# Binder design review: a Sporothrix schenckii CENP-V/GFA domain protein

The target was the CENP-V/GFA domain-containing protein from Sporothrix schenckii.

Target sequence: MATLPPPAPPFRGRCQCGHIQYTLTARPRRVIQCHCTDCQRTGGSDYQIMAEYRVEDVVVEDPLSHWKIYTIREGTRSGQPKEKHFCGHCGCVLWTVAMKDRGELRLVRTSLVEGGLQLFPPTQVQFK

Starting binder sequence: LRLRRLDDGRSVAEFEPYEIEVYLPGASDLEIVAAALDEETQRIRVQVRYRDGDRPRVAEAVVDLREGRTATARLKSTGRELTATVRPLQ

Computed backbone of the complex, before any changes:
Amino acid sequence: MATLPPPAPPFRGRCQCGHIQYTLTARPRRVIQCHCTDCQRTGGSDYQIMAEYRVEDVVVEDPLSHWKIYTIREGTRSGQPKEKHFCGHCGCVLWTVAMKDRGELRLVRTSLVEGGLQLFPPTQVQFK
Amino acid sequence: LRLRRLDDGRSVAEFEPYEIEVYLPGASDLEIVAAALDEETQRIRVQVRYRDGDRPRVAEAVVDLREGRTATARLKSTGRELTATVRPLQ
């Protein structure tokens, strides 16, 4: 009896319109299902599922320069700002960067990664 | 984003209305691959790709235009310093 090996990097993701694409060159550090108010507003649902990556493991391809950043300064649970990185053409949010981590980590939305919801089930639930 | 390499660990790209120059001493094939402006904070995040020997690597620096037009980021894996400079397009 054999089990299937876990999928190996790289993994591919994109915004809704496809103008921003990215490659994840590692396995995620952890996968977080987060129920905080910011994640509810961002995702339009009860929670978001996010894979935690180091910046160097997320390679961005953005030939049309649609990568934009929106900073949330108030109401964050850490008391530190958060950056929402999104496509300026289609509005799709790609990842969050929390400034409590000095901008070194990206919380990448797994729903935008090819097969990501199946590949990256949550390993941790927060703020439920 | 229009790319122009300058050799010797330097690269330049247009990121309208700015020009971004990056420098990473000892790097080969340094390339600015993406940049993002946060208009509210006036920060530009710049992602670069380079080769460390035969190994491809990616790094980022953040320039806070309210504090100045140059920033450095120390790369944890190698200890090298990536410098990013932002200036108006000519």
């Amino acid at each position: 009896m054999a089990t299937l090996p876990p999928p190996a990097p790289p993994f591919r993701g994109r915004c809704q319109c496809g103008h921003i694409q990215y490659t994840l060159t590692a396995r995620p550090r952890r996968v977080i299902q987060c129920h905080c108010t910011d994640c509810q507003r961002t995702g339009g649902s009860d929670y978001q599922i996010m894979a935690e990556y180091r910046v160097e493991d997320v390679v961005v391809e953005d030939p049309l320069s649609h990568w934009k950043i929106y900073t949330i300064r108030e109401g964050t649970r850490s008391g530190q700002p958060k950056e929402k990185h999104f496509c300026g053409h289609c509005g799709c949010v790609l990842w969050t960067v929390a400034m409590k981590d000095r901008g070194e980590l990206r919380l990448v939305r797994t729903s935008l990664v090819e097969g990501g919801l199946q590949l990256f089930p949550p390993t941790q639930v927060q703020f439920k | 984003l229009r790319l122009r390499r300058l050799d010797d660990g330097r690269s330049v790209a247009e990121f309208e209305p700015y020009e971004i120059e990056v420098y990473l001493p000892g790097a080969s094939d340094l390339e600015i691959v993406a940049a993002a402006l946060d208009e509210e904070t006036q920060r530009i995040r710049v992602q670069v790709r380079y080769r460390d020997g035969d190994r491809p690597r990616v790094a980022e620096a953040v320039v806070d235009l309210r504090e100045g037009r140059t920033a450095t980021a120390r790369l944890k894996s190698t200890g090298r310093e990536l410098t990013a400079t932002v200036r108006p397009l000519q």

All structures and binding effects described here were predicted by a model, and none was measured in a laboratory.

## Binder strands 4 and 5, facing target V58 to I69

The first variant carried Q47R, on binder strand 5. The original glutamine hydrogen-bonded to the backbone of target V58 and V60 and rested against target V60. For this variant, predicted affinity fell sharply relative to the starting design, which remained the running best.

The model could not place the variant reliably on the target. A glutamine amide can both donate and accept hydrogen bonds, and the longer, charged arginine probably could not reproduce its fit to the target backbone.

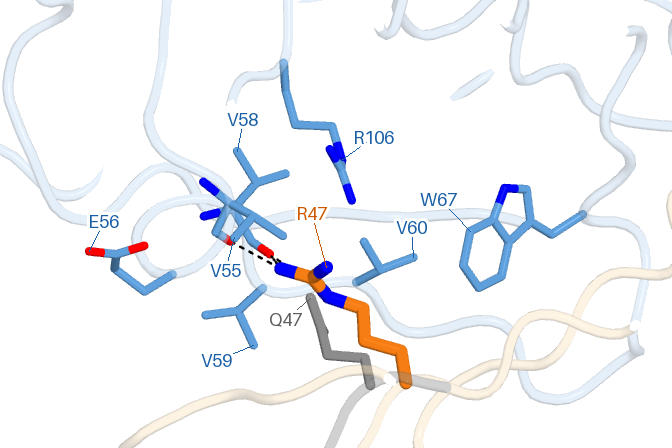
Q47R is shown with the old side chain in gray, the new one in orange, and target residues including V58, V59, V60 and W67 in blue. Throughout, dashed lines are the polar contacts of just the one model drawn; the description keeps to bonds found in a majority of the models.

L37R, on binder strand 4, replaced a leucine that only grazed target W67, K68 and I69. In this variant, predicted recognition of the target improved over the running best, and the substitution was carried forward.

Binder R37 formed a backbone-to-backbone hydrogen bond with target I69, although its positive charge lay near that of target K68. The gain plausibly came from better pairing of the two strands, since the arginine side chain showed no favorable contact of its own.

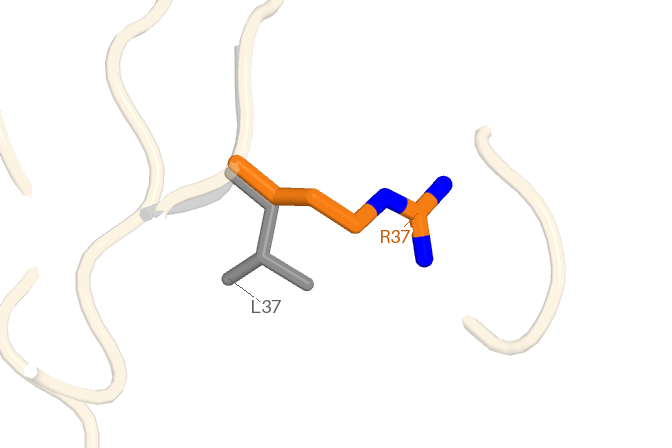
L37R is shown with no target residue near enough to be drawn.

The next variant combined R37L, R45Y and K76R. Binder R37 made the backbone bond to target I69, and binder K76, in a loop, just brushed target E104. Binder R45, on strand 5, lay against target W67 and H85 and formed a salt bridge with target E83, with the like charge of target R106 nearby. If tested, this combination would be expected to come out far behind the running best, and it was dropped.

No dependable binding arrangement emerged. Restoring leucine reversed the previous gain, and tyrosine lacks the charge needed for a salt bridge, but the loss could not be divided among the three substitutions.

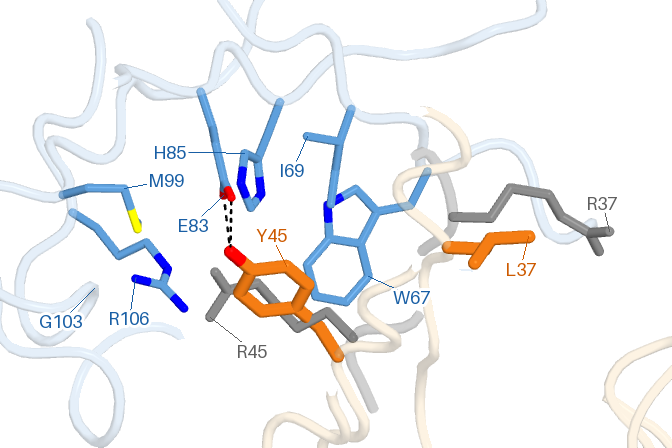
R45Y and R37L are shown with target residues including W67, I69, E83, H85 and R106.

A36F changed a strand 4 alanine that sat against target W67 and I69. In the prediction, this substitution seemed to hurt binding badly, so alanine stayed.

The variant's position on the target was uncertain. A phenyl ring might look well suited to two hydrophobic neighbors, but there was probably too little room for it where the strands approached each other.

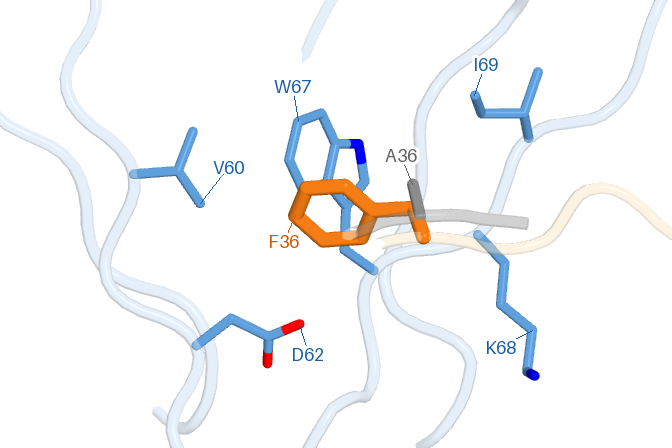
A36F is laid onto the earlier design's pose, beside target V60, D62, W67, K68 and I69.

## Around target V55, V60 and R106

E60K reversed a charge on binder strand 6, where the glutamate touched target V55 and formed a salt bridge with target R106. Computed affinity dropped far below that of the running best, and the glutamate was retained.

The model gave no trustworthy complex. The likely cause was electrostatic, with lysine turning an attraction to target R106 into a repulsion.

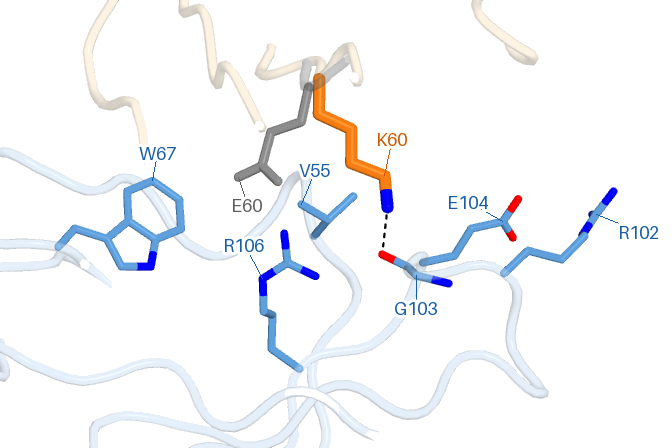
E60K is shown with target V55, W67, R102, G103, E104 and R106.

V33Y, on binder strand 4, replaced a valine in only marginal contact with target V60. Modelled recognition of the target was much poorer than in the running best, and the substitution was discarded.

With no reliable placement, there were no new contacts to explain the result. One possibility was that the large, rigid ring could not be accommodated beside the target strand.

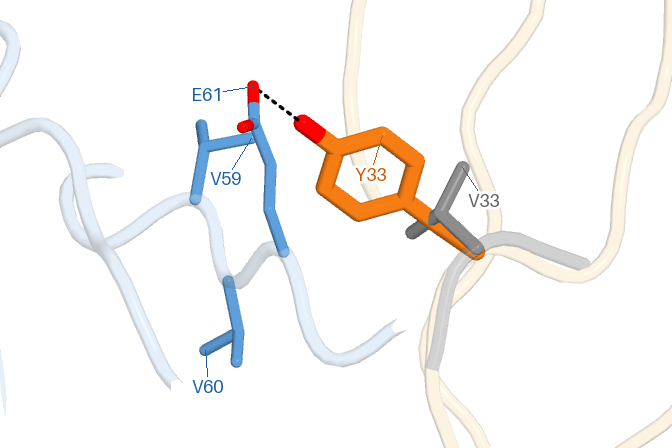
V33Y is shown beside target V59, V60 and E61.

## The patch around target W67, E83 and H85

R45K exchanged one positive side chain for another on binder strand 5, where arginine contacted target W67 and H85 and paired with target E83. In a test, this variant would be expected to finish behind the running best, and it was not kept.

Binder K45 preserved the salt bridge and the contact with target H85, but touched target I69 in place of W67. Binder Q47 also lost its packing against target V60. Charge alone was apparently insufficient, perhaps because the flat guanidinium group of arginine suits a tryptophan ring better than the small amine of lysine does.

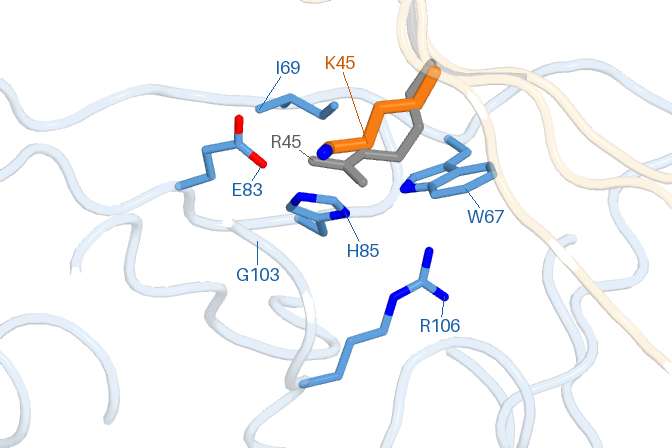
R45K is shown with target residues including W67, I69, E83 and H85.

R45G removed the same side chain altogether, including the parts that reached target W67, H85 and E83. Judging by the model, it seemed to damage binding severely, and the running best was unchanged.

No convincing pose was found. Glycine offers neither packing surface nor charge, and its flexibility may also have weakened the binder strand.

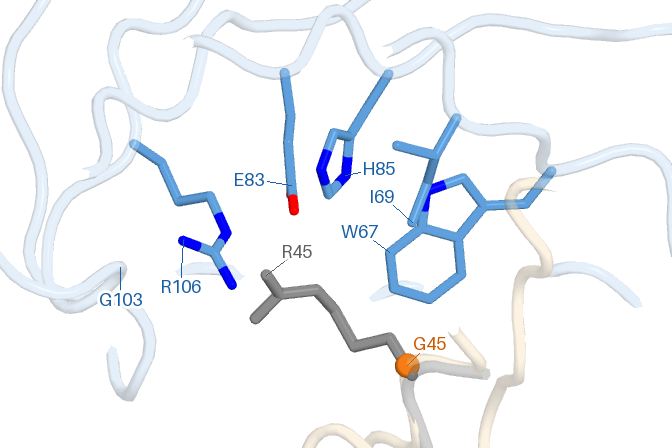
R45G is shown facing target W67, I69, E83, H85, G103 and R106.

R45M put a long, uncharged side chain in place of the arginine that spanned target W67, H85 and E83. Predicted affinity fell relative to the running best, so arginine stayed.

Binder M45 nestled against target W67, I69 and H85, and binder F15 gained a contact with target S65, but the salt bridge from position 45 was gone. Lysine had kept the charge and methionine the aromatic contacts, and the shortfall of each suggested that both features mattered.

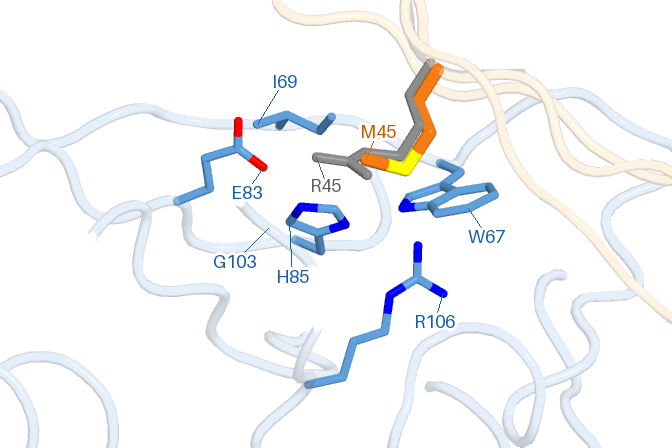
R45M is shown among target residues including W67, I69, E83 and H85.

A34N, on binder strand 4, replaced an alanine tucked against target V60 and W67. In this variant, computed recognition was far poorer than in the running best, and alanine was kept.

The model could not settle on a bound arrangement. Asparagine is larger and more polar, so it probably crowded this hydrophobic spot or buried an amide without hydrogen-bond partners.

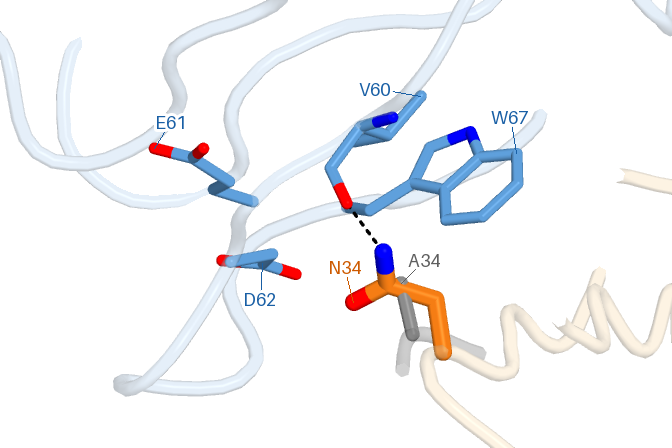
A34N is shown beside target V60, E61, D62 and W67.

R45Q introduced a neutral amide where the binder's arginine met target W67, H85 and E83. If tested, it would be predicted to trail the running best by a wide margin, and it was set aside.

Binder Q45 retained only the contact with target W67, and binder R37 no longer lay close to target K68. Glutamine supplied neither the charge of lysine nor the broad packing of methionine, which plausibly explained its larger loss.

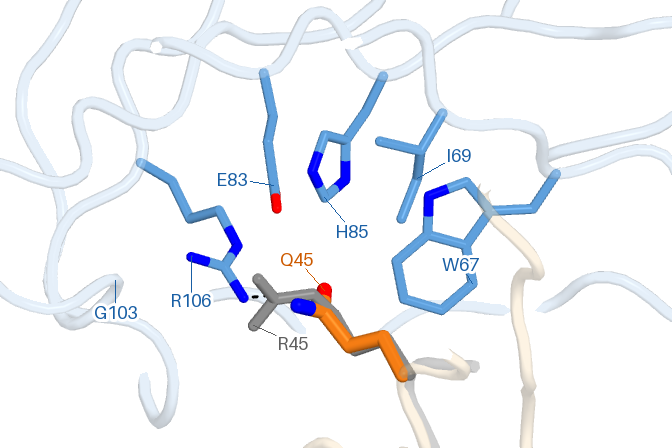
R45Q is shown with target residues including W67, E83, H85 and R106.

## Across the binder sheet, from target V55 to R106

A36W, R43Y and E60S were made together, on binder strands 4, 5 and 6 respectively. Binder A36 lay against target W67 and I69, and binder R43 formed a salt bridge with target E83 while sitting near target R73. Binder E60 touched target V55 and paired with target R106. The combination seemed to hurt predicted binding greatly, and none of it was carried forward.

The complex could not be modelled with confidence. The variant removed the charges behind two salt bridges and added bulk where phenylalanine had already fared poorly. Any of these changes could have contributed.

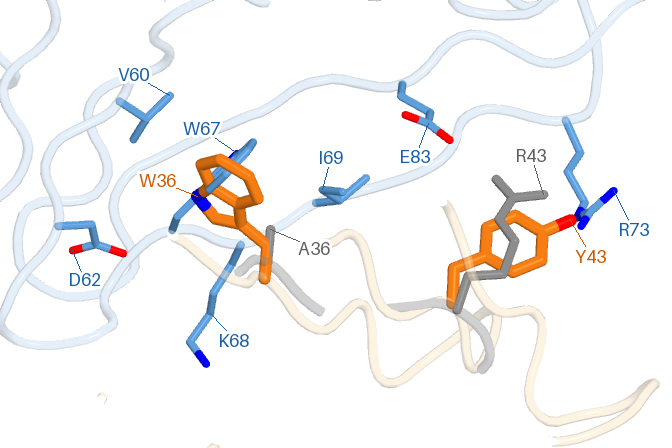
R43Y and A36W are laid onto the earlier design's pose, with target residues including W67, I69, R73 and E83.

Q47W placed an indole ring on binder strand 5, where glutamine touched target V60 and hydrogen-bonded to the backbone of target V58 and V60. Modelled affinity declined relative to the running best, and glutamine was retained.

The binder adopted a different pose, with its W47 against target W67, I69 and H85. The ring apparently favored this aromatic and hydrophobic patch, but the new packing did not seem to make up for the original arrangement.

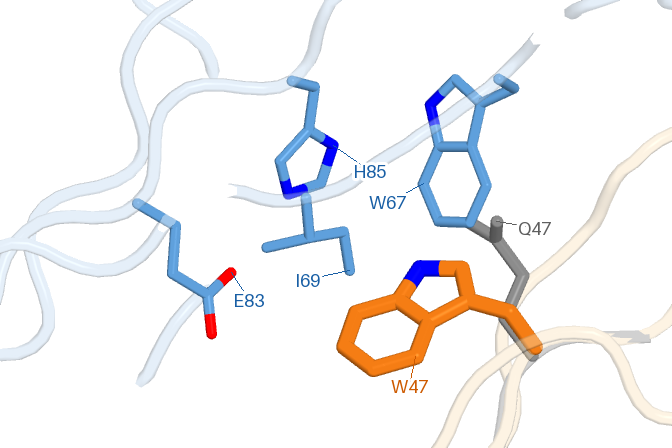
Q47W is shown with the old binder laid onto the new pose, near target W67, I69, E83 and H85.

## Binder strand 4 and the target backbone

A36G removed the binder methyl group that rested on target W67 and I69. Predicted recognition improved over the running best, and the substitution was carried forward alongside L37R.

Binder G36 made only faint contact with those two residues, but neighboring binder R37 gained a backbone-to-backbone hydrogen bond with target W67 in addition to its bond with target I69. Losing the methyl probably let the strands pair more closely, a reading consistent with the poor results of both variants that had a large ring here.

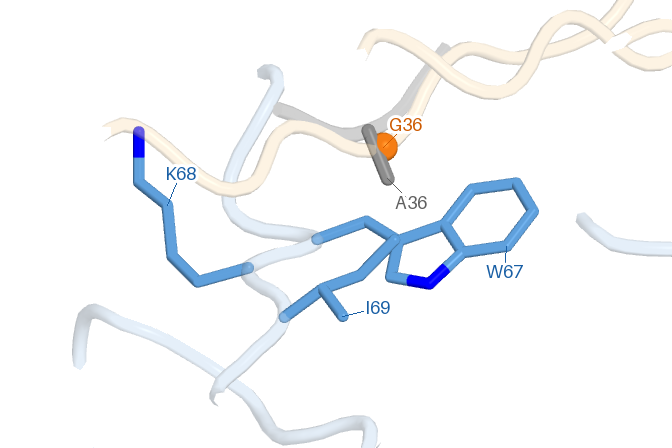
A36G is shown beside target W67, K68 and I69.

Another variant combined E16R, R37I and S77K. Binder E16 and S77 lay in loops with no consistent target contact, while binder R37 bonded through its backbone to target W67 and I69 and held its charge near target K68. If tested, this variant would be expected to come out ahead of the running best, and all three substitutions were kept.

Binder I37 preserved the backbone bonds without the like-charge pairing. Binder R16 still had no regular partner, K77 lightly touched target E56, and binder F15 gained a contact with target S65. Relief of repulsion and the preference of isoleucine for strands may have helped, but no variant isolated R37I from the loop substitutions.

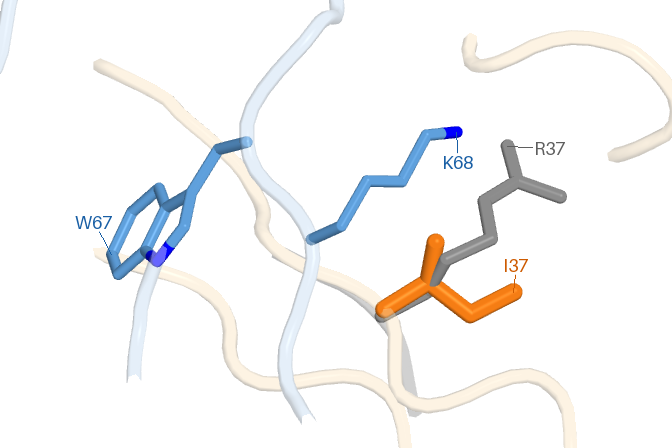
R37I is shown beside target W67 and K68.

V33Q replaced the strand 4 valine, which at this stage only skimmed target V59 and V60. In the model, the substitution seemed to help binding, and it was kept.

Binder Q33 lay against target V59 and hydrogen-bonded to the backbone of target V60. Its slim, flexible side chain probably reached a partner that valine could not, without the bulk of the tyrosine tried earlier.

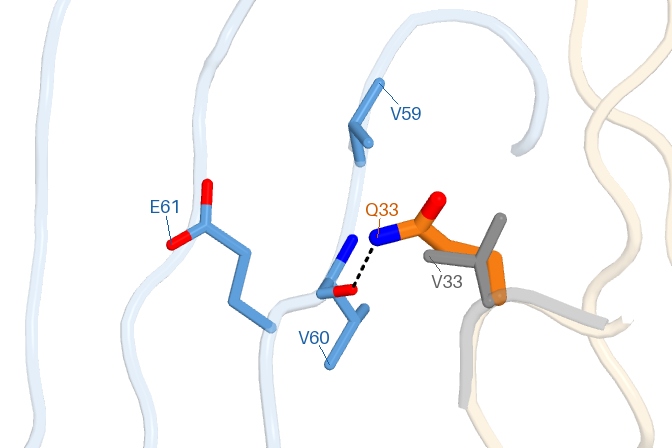
V33Q is shown with target V59, V60 and E61.

## The whole interface

The V33Q variant was the best design overall and was predicted to bind far better than the start, with a confidently modelled interface. It differed from the starting binder by E16R, V33Q, A36G, L37I and S77K.

Final binder sequence: LRLRRLDDGRSVAEFRPYEIEVYLPGASDLEIQAAGIDEETQRIRVQVRYRDGDRPRVAEAVVDLREGRTATARLKKTGRELTATVRPLQ

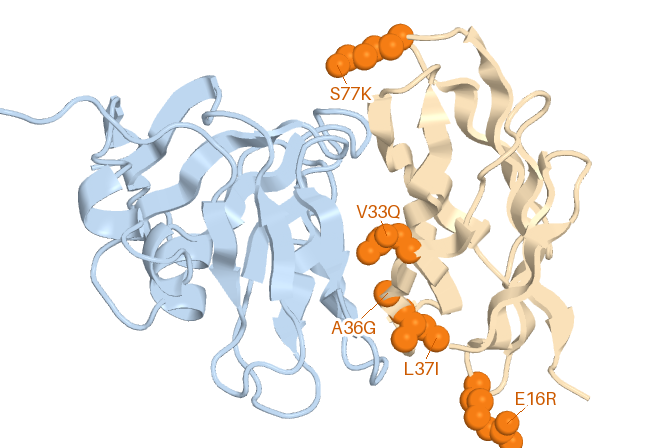
The whole final complex is shown with the target in pale blue, the binder in pale orange, and the side chains that differ from the start as orange spheres.

The predictions favored a binder whose strand 4 paired closely with the target backbone at W67 and I69. Glycine suited binder position 36, and alanine at 34 fitted against target V60 and W67. Position 37 bonded through its backbone with either arginine or isoleucine, the latter avoiding a positive charge beside target K68. Glutamines at binder positions 33 and 47 supplied hydrogen bonds to the target backbone around V58 and V60.

Among charged residues, the predictions favored arginine at binder position 45, where it alone combined contact with target W67 and H85 and a salt bridge to target E83. They also favored glutamate over lysine at binder position 60, opposite target R106. Further salt bridges joined binder E39, R43 and K76 to target K68, E83 and E104 respectively, though their individual value was not established.

On the binder, the predictions argued against large rings at 33 and 36, a larger polar residue at 34, arginine or tryptophan at 47, a positive charge at 60, and every replacement tried for R45.